Engineer: The target is a glyoxalase from Streptomyces: MTILKTYARLWTDDLDRALPLLEQLTGEQPHLRLDFHAVGLAAVGGFLVIAGPAEERAKYEHASATVVVDDLDALQGTLVSAKAIITTPVADGPTGRFLYARHADGAGVEYVEWNAELVGRLIRT

The starting nanobody, numbered sequentially along its chain, is: QVQLQESGGGLVQAGGSLRLSCAASGNLSDILLVGWYRQAPGKEREFVAAILDGGGTSYADSVKGRFTISRDNAKNTVYLQMNSLKPEDTAVYYCASDGGKYWGQGTQVTVSS

Predicted structure:
Amino acid sequence: MTILKTYARLWTDDLDRALPLLEQLTGEQPHLRLDFHAVGLAAVGGFLVIAGPAEERAKYEHASATVVVDDLDALQGTLVSAKAIITTPVADGPTGRFLYARHADGAGVEYVEWNAELVGRLIRT
Amino acid sequence: QVQLQESGGGLVQAGGSLRLSCAASGNLSDILLVGWYRQAPGKEREFVAAILDGGGTSYADSVKGRFTISRDNAKNTVYLQMNSLKPEDTAVYYCASDGGKYWGQGTQVTVSS
Repeated sequence: MTILKTYARLWTDDLDRALPLLEQLTGEQPHLRLDFHAVGLAAVGGFLVIAGPAEERAKYEHASATVVVDDLDALQGTLVSAKAIITTPVADGPTGRFLYARHADGAGVEYVEWNAELVGRLIRT
Repeated sequence: QVQLQESGGGLVQAGGSLRLSCAASGNLSDILLVGWYRQAPGKEREFVAAILDGGGTSYADSVKGRFTISRDNAKNTVYLQMNSLKPEDTAVYYCASDGGKYWGQGTQVTVSS
């Protein structure tokens, strides 16, 4: 199991308003932008921006990071052995599979296994 | 930006099939990801299926084995083949690309028991 990418999560009510500064700071354009449920998501540099009405994005504010891994099942085994709690069991999204965990120390993290094609496009390029 | 237009919805009995179409106004081969989403009255919009430009697919657990997403770049269209439909599949279905905003009114699918 390998961590492929780590994102710091940011929350806003409007992606288009938030993105210009992040593009300037990172020197990059967003490499992924999509909708999921009632929120919009954009990945730029090492940031994942989550945009939507306050009540909708609040559902995601318990996690401070999104971590892309190559083997979500192996990761889950490691988390459970380390006394983490799986707060959202494995589910499917547009880019692959994901879960949410709370580590024994209280940190909340989203772990994601992207489709291998997407990894090759967005991480290895 | 590429615009997407949904079509192919309708009324169907449980166990039946429908094929939805998502027609792109621009070059579909330049779009990394196209997804289908649905929203039933009083519920949040939920993920249904997605397809990448290289053909990789993902599906929500609730539709695996029943729905198939495909793309035809020559026709600039993404399809959602929905088989073994259930009343729980009743919703407005929307398509969206990775770089675009959700547009239009979607296409209504109604599954009667």

Analyst: All structures and binding outcomes here come from computation rather than measurement.

Engineer: What does D30S do? The binder's D30, in CDR1, has no consistent contact with the target.

Analyst: It is predicted to leave binding about the same. Serine makes no lasting contact either, so this charge probably matters little. The starting design remains the parent sequence.

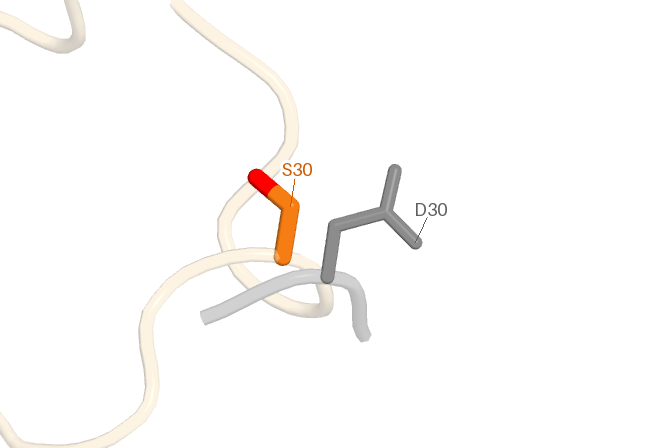
D30S, with the old side chain gray and the new one orange; target residues, blue in these close-ups, are too distant to appear here. Throughout, dashed lines are the polar contacts of just the one model drawn; the discussion ignores those that don't recur across predictions.

Engineer: And D53S? In CDR2, D53 forms a salt bridge with the target's R121 but sits near its like-charged E117.

Analyst: The mutant is predicted to bind far worse, with no reliable placement on the target. The salt bridge seems to be worth more than any relief from repulsion, and D53 stays.

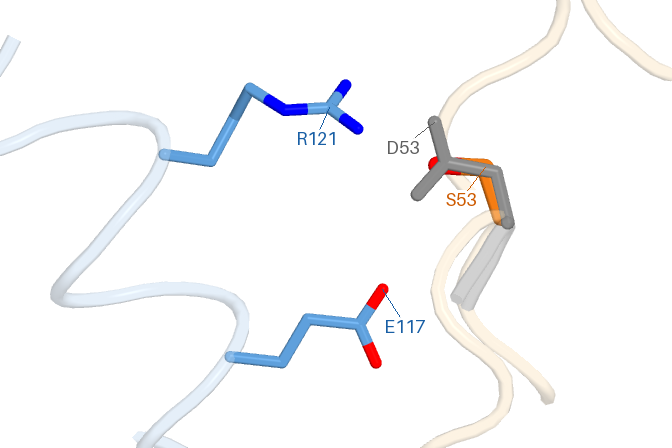
D53S laid onto the parent's pose, with target E117 and R121.

Engineer: What about A50I with S58T, both in CDR2? A50 rests against target P94, and S58 hydrogen-bonds to the backbone of target G93 and P94.

Analyst: The pair is computed to be strongly unfavorable and gives no dependable pose. Branched side chains may crowd this close approach to the proline, though neither mutation can be blamed individually.

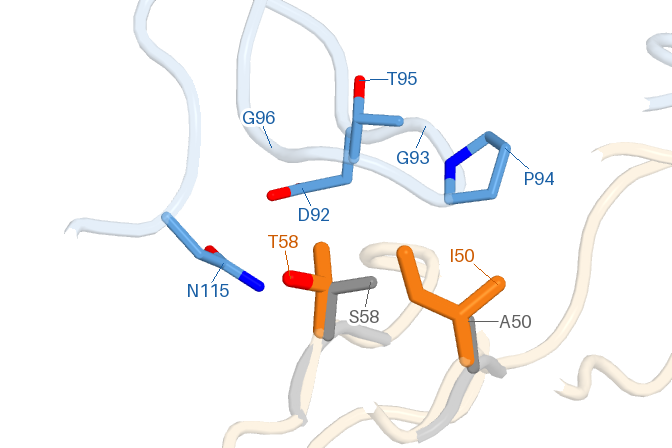
A50I and S58T laid onto the parent's pose, with target D92 through G96 and N115.

Engineer: How does L52F with D98F fare? L52 in CDR2 lies against the target's N115, E117 and L118, while D98 in CDR3 grazes its R33 and L34.

Analyst: Together they are predicted to impair binding severely, and no convincing complex emerges. Either ring could be too bulky for its surroundings, but this mutant cannot tell us which.

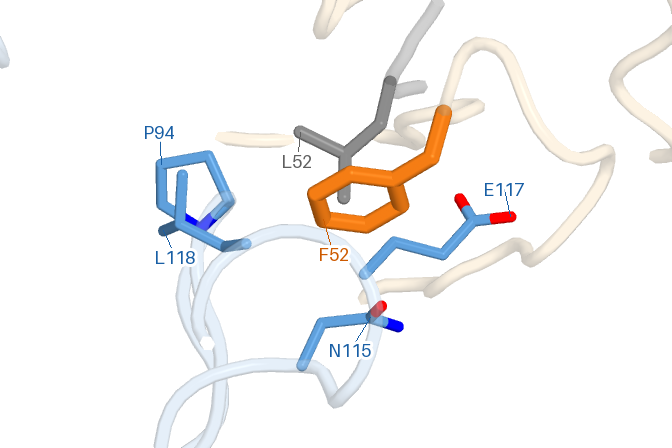
L52F with target P94, N115, E117 and L118.

Engineer: Take G55D with K101R. G55 in CDR2 brushes target E117, and K101 in CDR3 forms a salt bridge with target D16.

Analyst: This mutant is predicted to bind much worse, with its position uncertain. Arginine preserves the positive charge, whereas aspartate puts an acid near target E117. Repulsion is plausible, as is a need for glycine's flexibility, but the two mutations' effects are not separated.

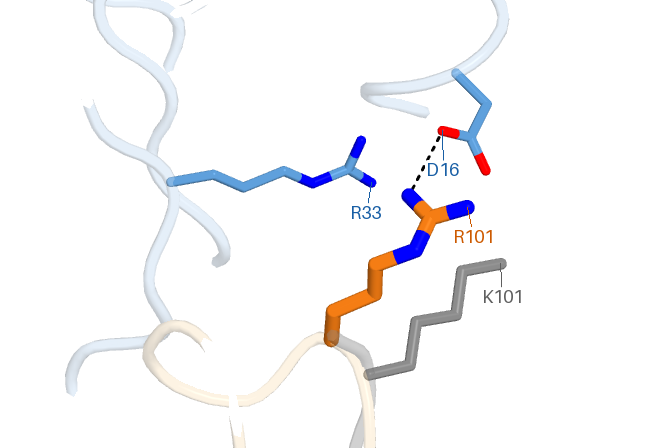
K101R with target D16 and R33.

Engineer: What of G55N with Y59F? Both CDR2 residues make only glancing contact, G55 with target E117 and Y59 with target D92.

Analyst: The combination is computed to be highly unfavorable, without a trustworthy pose. Asparagine is neutral, so added negative charge cannot explain both G55 mutants. The turn may need glycine, although losing the tyrosine hydroxyl could also matter.

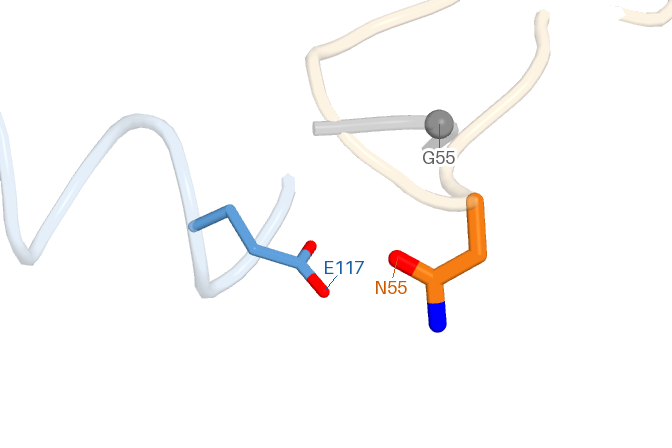
G55N with target E117.

Engineer: And L52F alone, changing only the leucine that meets target N115, E117 and L118?

Analyst: By itself it is predicted to impair binding greatly, again leaving no clear pose. D98F is therefore not needed for a large loss. Both leucine and phenylalanine are hydrophobic, which suggests that shape matters where this target helix begins.

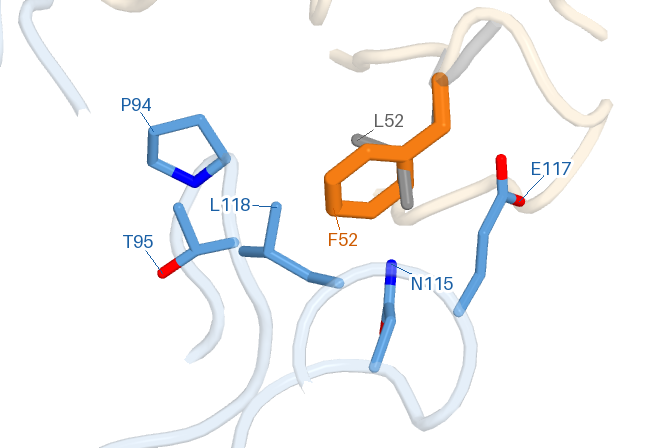
L52F laid onto the parent's pose, with target P94, T95, N115, E117 and L118.

Engineer: What about G54L with S58N in CDR2? G54 hydrogen-bonds through its backbone to target E117, and S58 bonds to the backbone of target G93 and P94.

Analyst: This mutant is predicted to bind better and becomes the parent sequence. L54 keeps the backbone bond and also packs against target E117, while the binder's G55 gains a backbone bond to that glutamate. N58 bonds to the backbone of target P94 but not G93. Leucine may help by covering the glutamate's nonpolar stem, though the credit belongs to the pair.

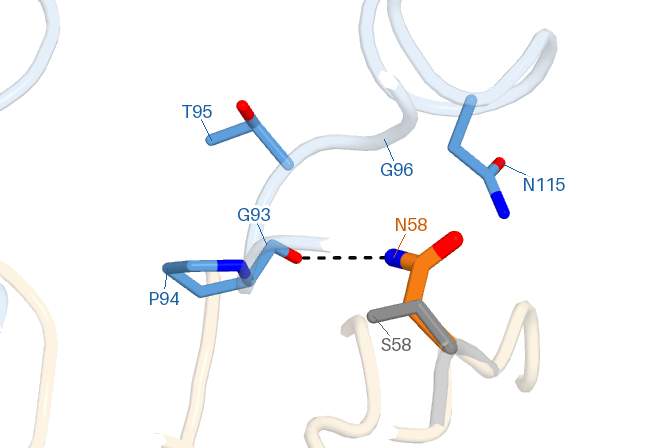
S58N with target G93 through G96 and N115.

Engineer: On that parent, what do L32P and L54I do? The binder's L32, in CDR1, sits against target L118 and R121, and L54 has its bond and packing with target E117.

Analyst: They are computed to be very unfavorable, and the binder cannot be placed with confidence. Proline could distort CDR1, or isoleucine's branch near the backbone could strain the CDR2 turn.

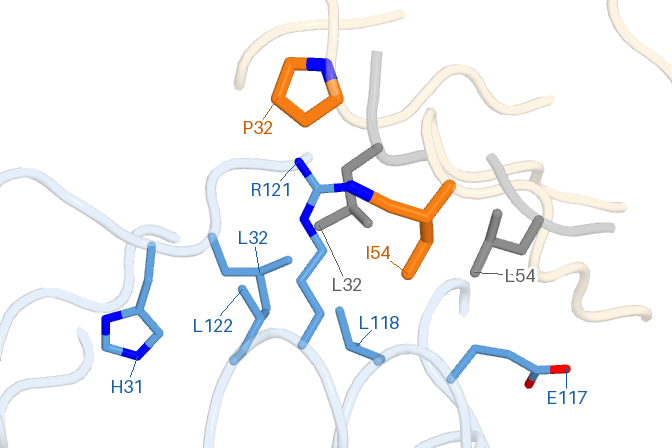
L32P and L54I with target H31, L32, E117, L118, R121 and L122.

Engineer: How about L33I with D98N? L33 in CDR1 touches target P94, and D98 lightly contacts target R33 and L34.

Analyst: The mutant is predicted to bind worse. I33 still meets target P94, and N98 packs against target L34. Elsewhere, however, binder R45 loses its backbone hydrogen bond to target H37, and binder K101 loses its salt bridge with target D16. A shift in how the binder sits may cost more than the new packing provides.

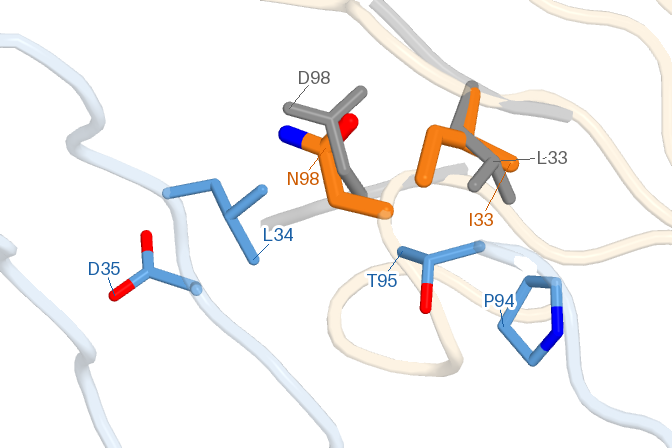
L33I and D98N, with the old binder laid onto the new pose, beside target L34, D35, P94 and T95.

Engineer: Consider S97L with K101E in CDR3. S97 has no persistent target contact, and K101 pairs with target D16.

Analyst: These mutations are predicted to impair binding. L97 finds no steady partner. E101 forms a salt bridge with target R33 but lies near target D16, while binder N58 gains packing against target P94. Repulsion between the acids may outweigh those gains, although leucine could also disturb the loop.

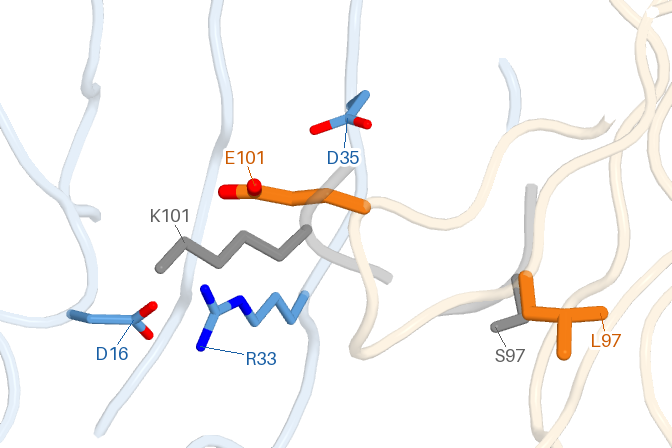
S97L and K101E with target D16, R33 and D35.

Engineer: What happens with L32Y and G55Y? Binder L32 contacts target L118 and R121, and the G55 backbone bonds to target E117.

Analyst: The mutant is predicted to bind far worse, with no well-defined complex. Tyrosine may be too large at either site. Every G55 replacement so far accompanies a large loss, but always alongside another mutation, so a need for glycine remains an inference.

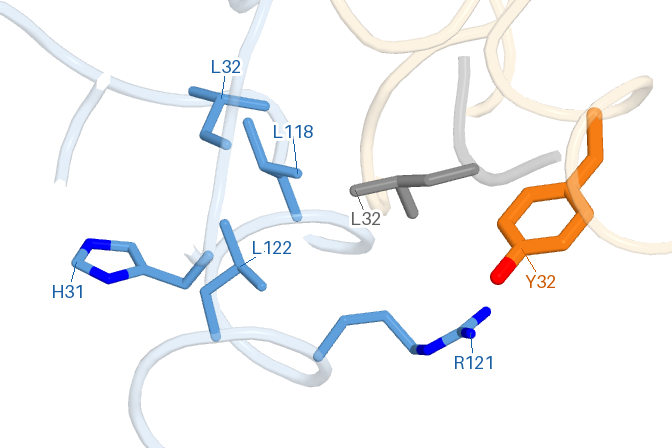
L32Y laid onto the parent's pose, with target H31, L32, L118, R121 and L122.

Engineer: And L52M with L54T? L52 lies against target N115, E117 and L118, and L54 both bonds to and packs against that same E117.

Analyst: This pair is computed to be sharply unfavorable, and its pose is unresolved. Flexible methionine may not reproduce leucine's fit, while threonine offers less nonpolar surface. Either or both could be responsible.

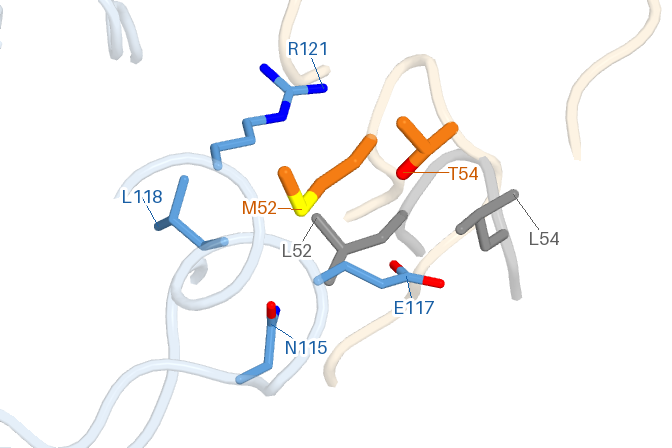
L52M and L54T with target N115, E117, L118 and R121.

Engineer: What does D30S do in the parent sequence carrying G54L and S58N? D30 still has no regular partner on the target.

Analyst: It is computed to be roughly neutral here too. Serine also stays out of steady contact, and the mutation is not carried forward.

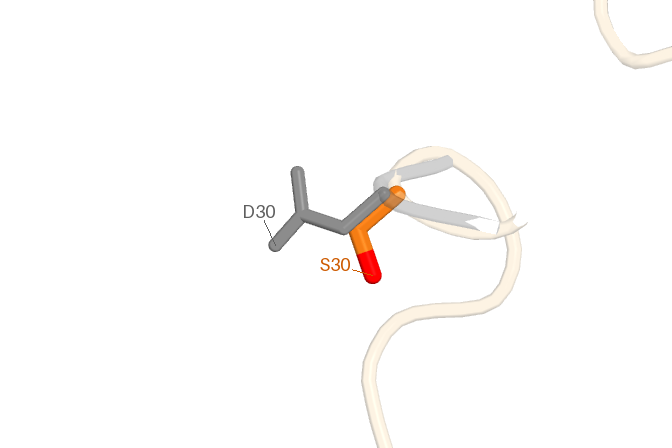
D30S, with no target residue near enough to be drawn.

Engineer: How does L33V fare, changing the CDR1 leucine that rests on target P94?

Analyst: It is predicted to improve binding and joins the parent sequence. V33 only skims the target's L32, L34 and P94, but contacts appear elsewhere. Binder Y37 packs against target D35, the backbone of binder F47 bonds to target H37, and binder N58 packs against target P94. A smaller side chain may let the surrounding surface settle closer, room that isoleucine, being leucine's size, would not provide.

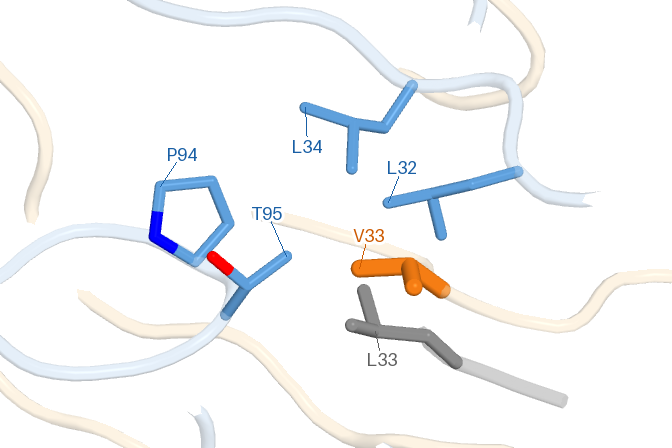
L33V with target L32, L34, P94 and T95.

Engineer: With V33 in place, what about L52F? L52 still meets target N115, E117 and L118.

Analyst: The mutant is predicted to bind much worse and has no credible placement. The same result in two backgrounds supports the idea that this site accommodates leucine more readily than a rigid ring.

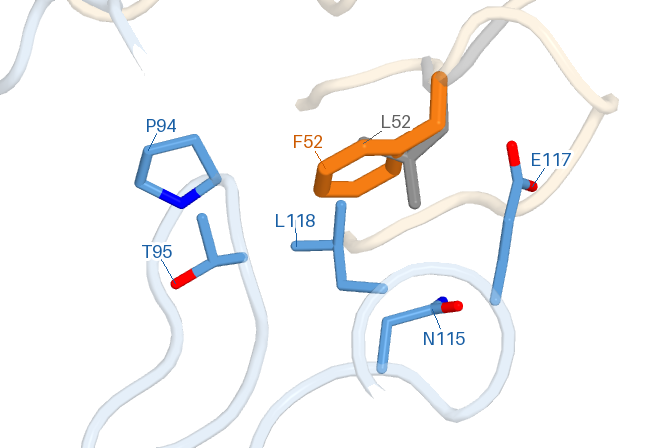
L52F laid onto the parent's pose, with target P94, T95, N115, E117 and L118.

Engineer: And A50L, at the CDR2 alanine that sits against target P94?

Analyst: That mutation is computed to be strongly unfavorable, with no reliable pose. As it acts alone, it implicates position 50 directly. There is probably room for little more than a methyl group beside the proline, which also fits the A50I pair.

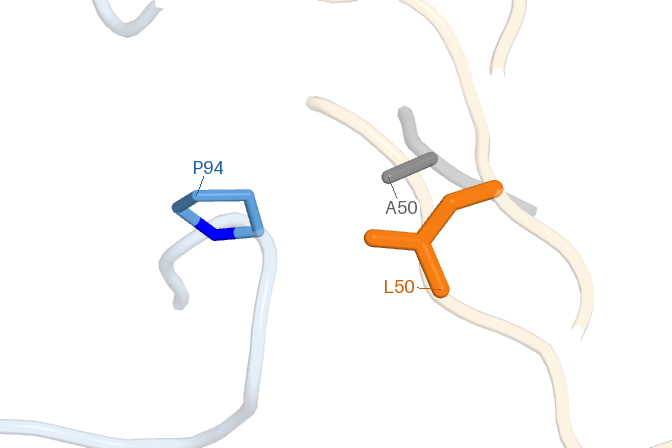
A50L with target P94.

Engineer: What does L32R do? The binder's L32 now contacts the target's own L32, along with its L118 and R121.

Analyst: It is predicted to impair binding severely, leaving the binder's position in doubt. Arginine would bring a positive charge among leucines and near another arginine. A preference for leucine's nonpolar shape would also fit the proline and tyrosine mutants.

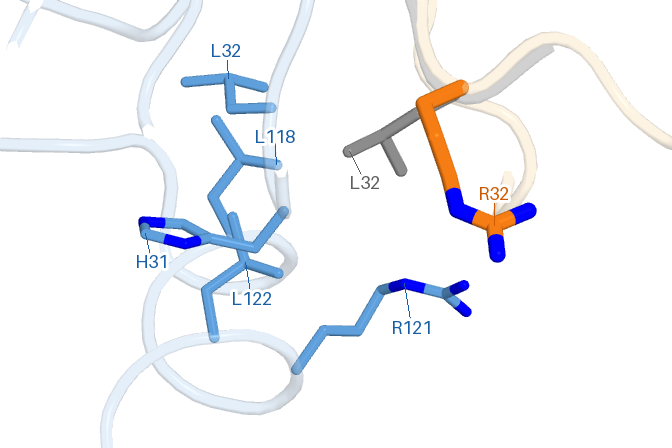
L32R laid onto the parent's pose, with target H31, L32, L118, R121 and L122.

Engineer: Which design comes out best overall?

Analyst: The one carrying L33V, G54L and S58N is predicted to bind far better than the start, with moderate confidence in its modelled interface. Its sequence is: QVQLQESGGGLVQAGGSLRLSCAASGNLSDILVVGWYRQAPGKEREFVAAILDLGGTNYADSVKGRFTISRDNAKNTVYLQMNSLKPEDTAVYYCASDGGKYWGQGTQVTVSS

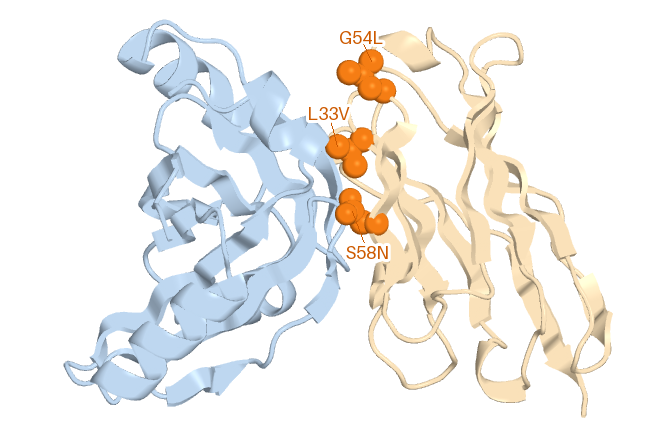
The whole final complex, with the target pale blue, the binder pale orange and the side chains changed by L33V, G54L and S58N as orange spheres.

Engineer: So what does this target want from a binder?

Analyst: Against the target helix bearing E117, L118 and R121, the predictions favor leucines at binder positions 32 and 52, an acid at 53 for the salt bridge, and CDR2 backbone bonds to the glutamate. Around target P94, they favor small side chains, alanine at binder position 50 and valine at 33. The binder's L54 and N58 are favored as a pair.

The framework and CDR3 carry the rest of the modelled interface, though those contacts are not tested one by one. Binder Y37, R45, F47 and W103 engage target D35 through H37, and the CDR3 backbone bonds along target R33 through D35. Binder E44 pairs with target K59, binder K64 with target D92, and binder K101 with target D14 and D16.

On the binder, the predictions argue against bulk at 50, phenylalanine at 52, arginine at 32 and removing the acid at 53. Less certainly, since the evidence comes from paired mutations, they favor keeping glycine at 55 and lysine at 101.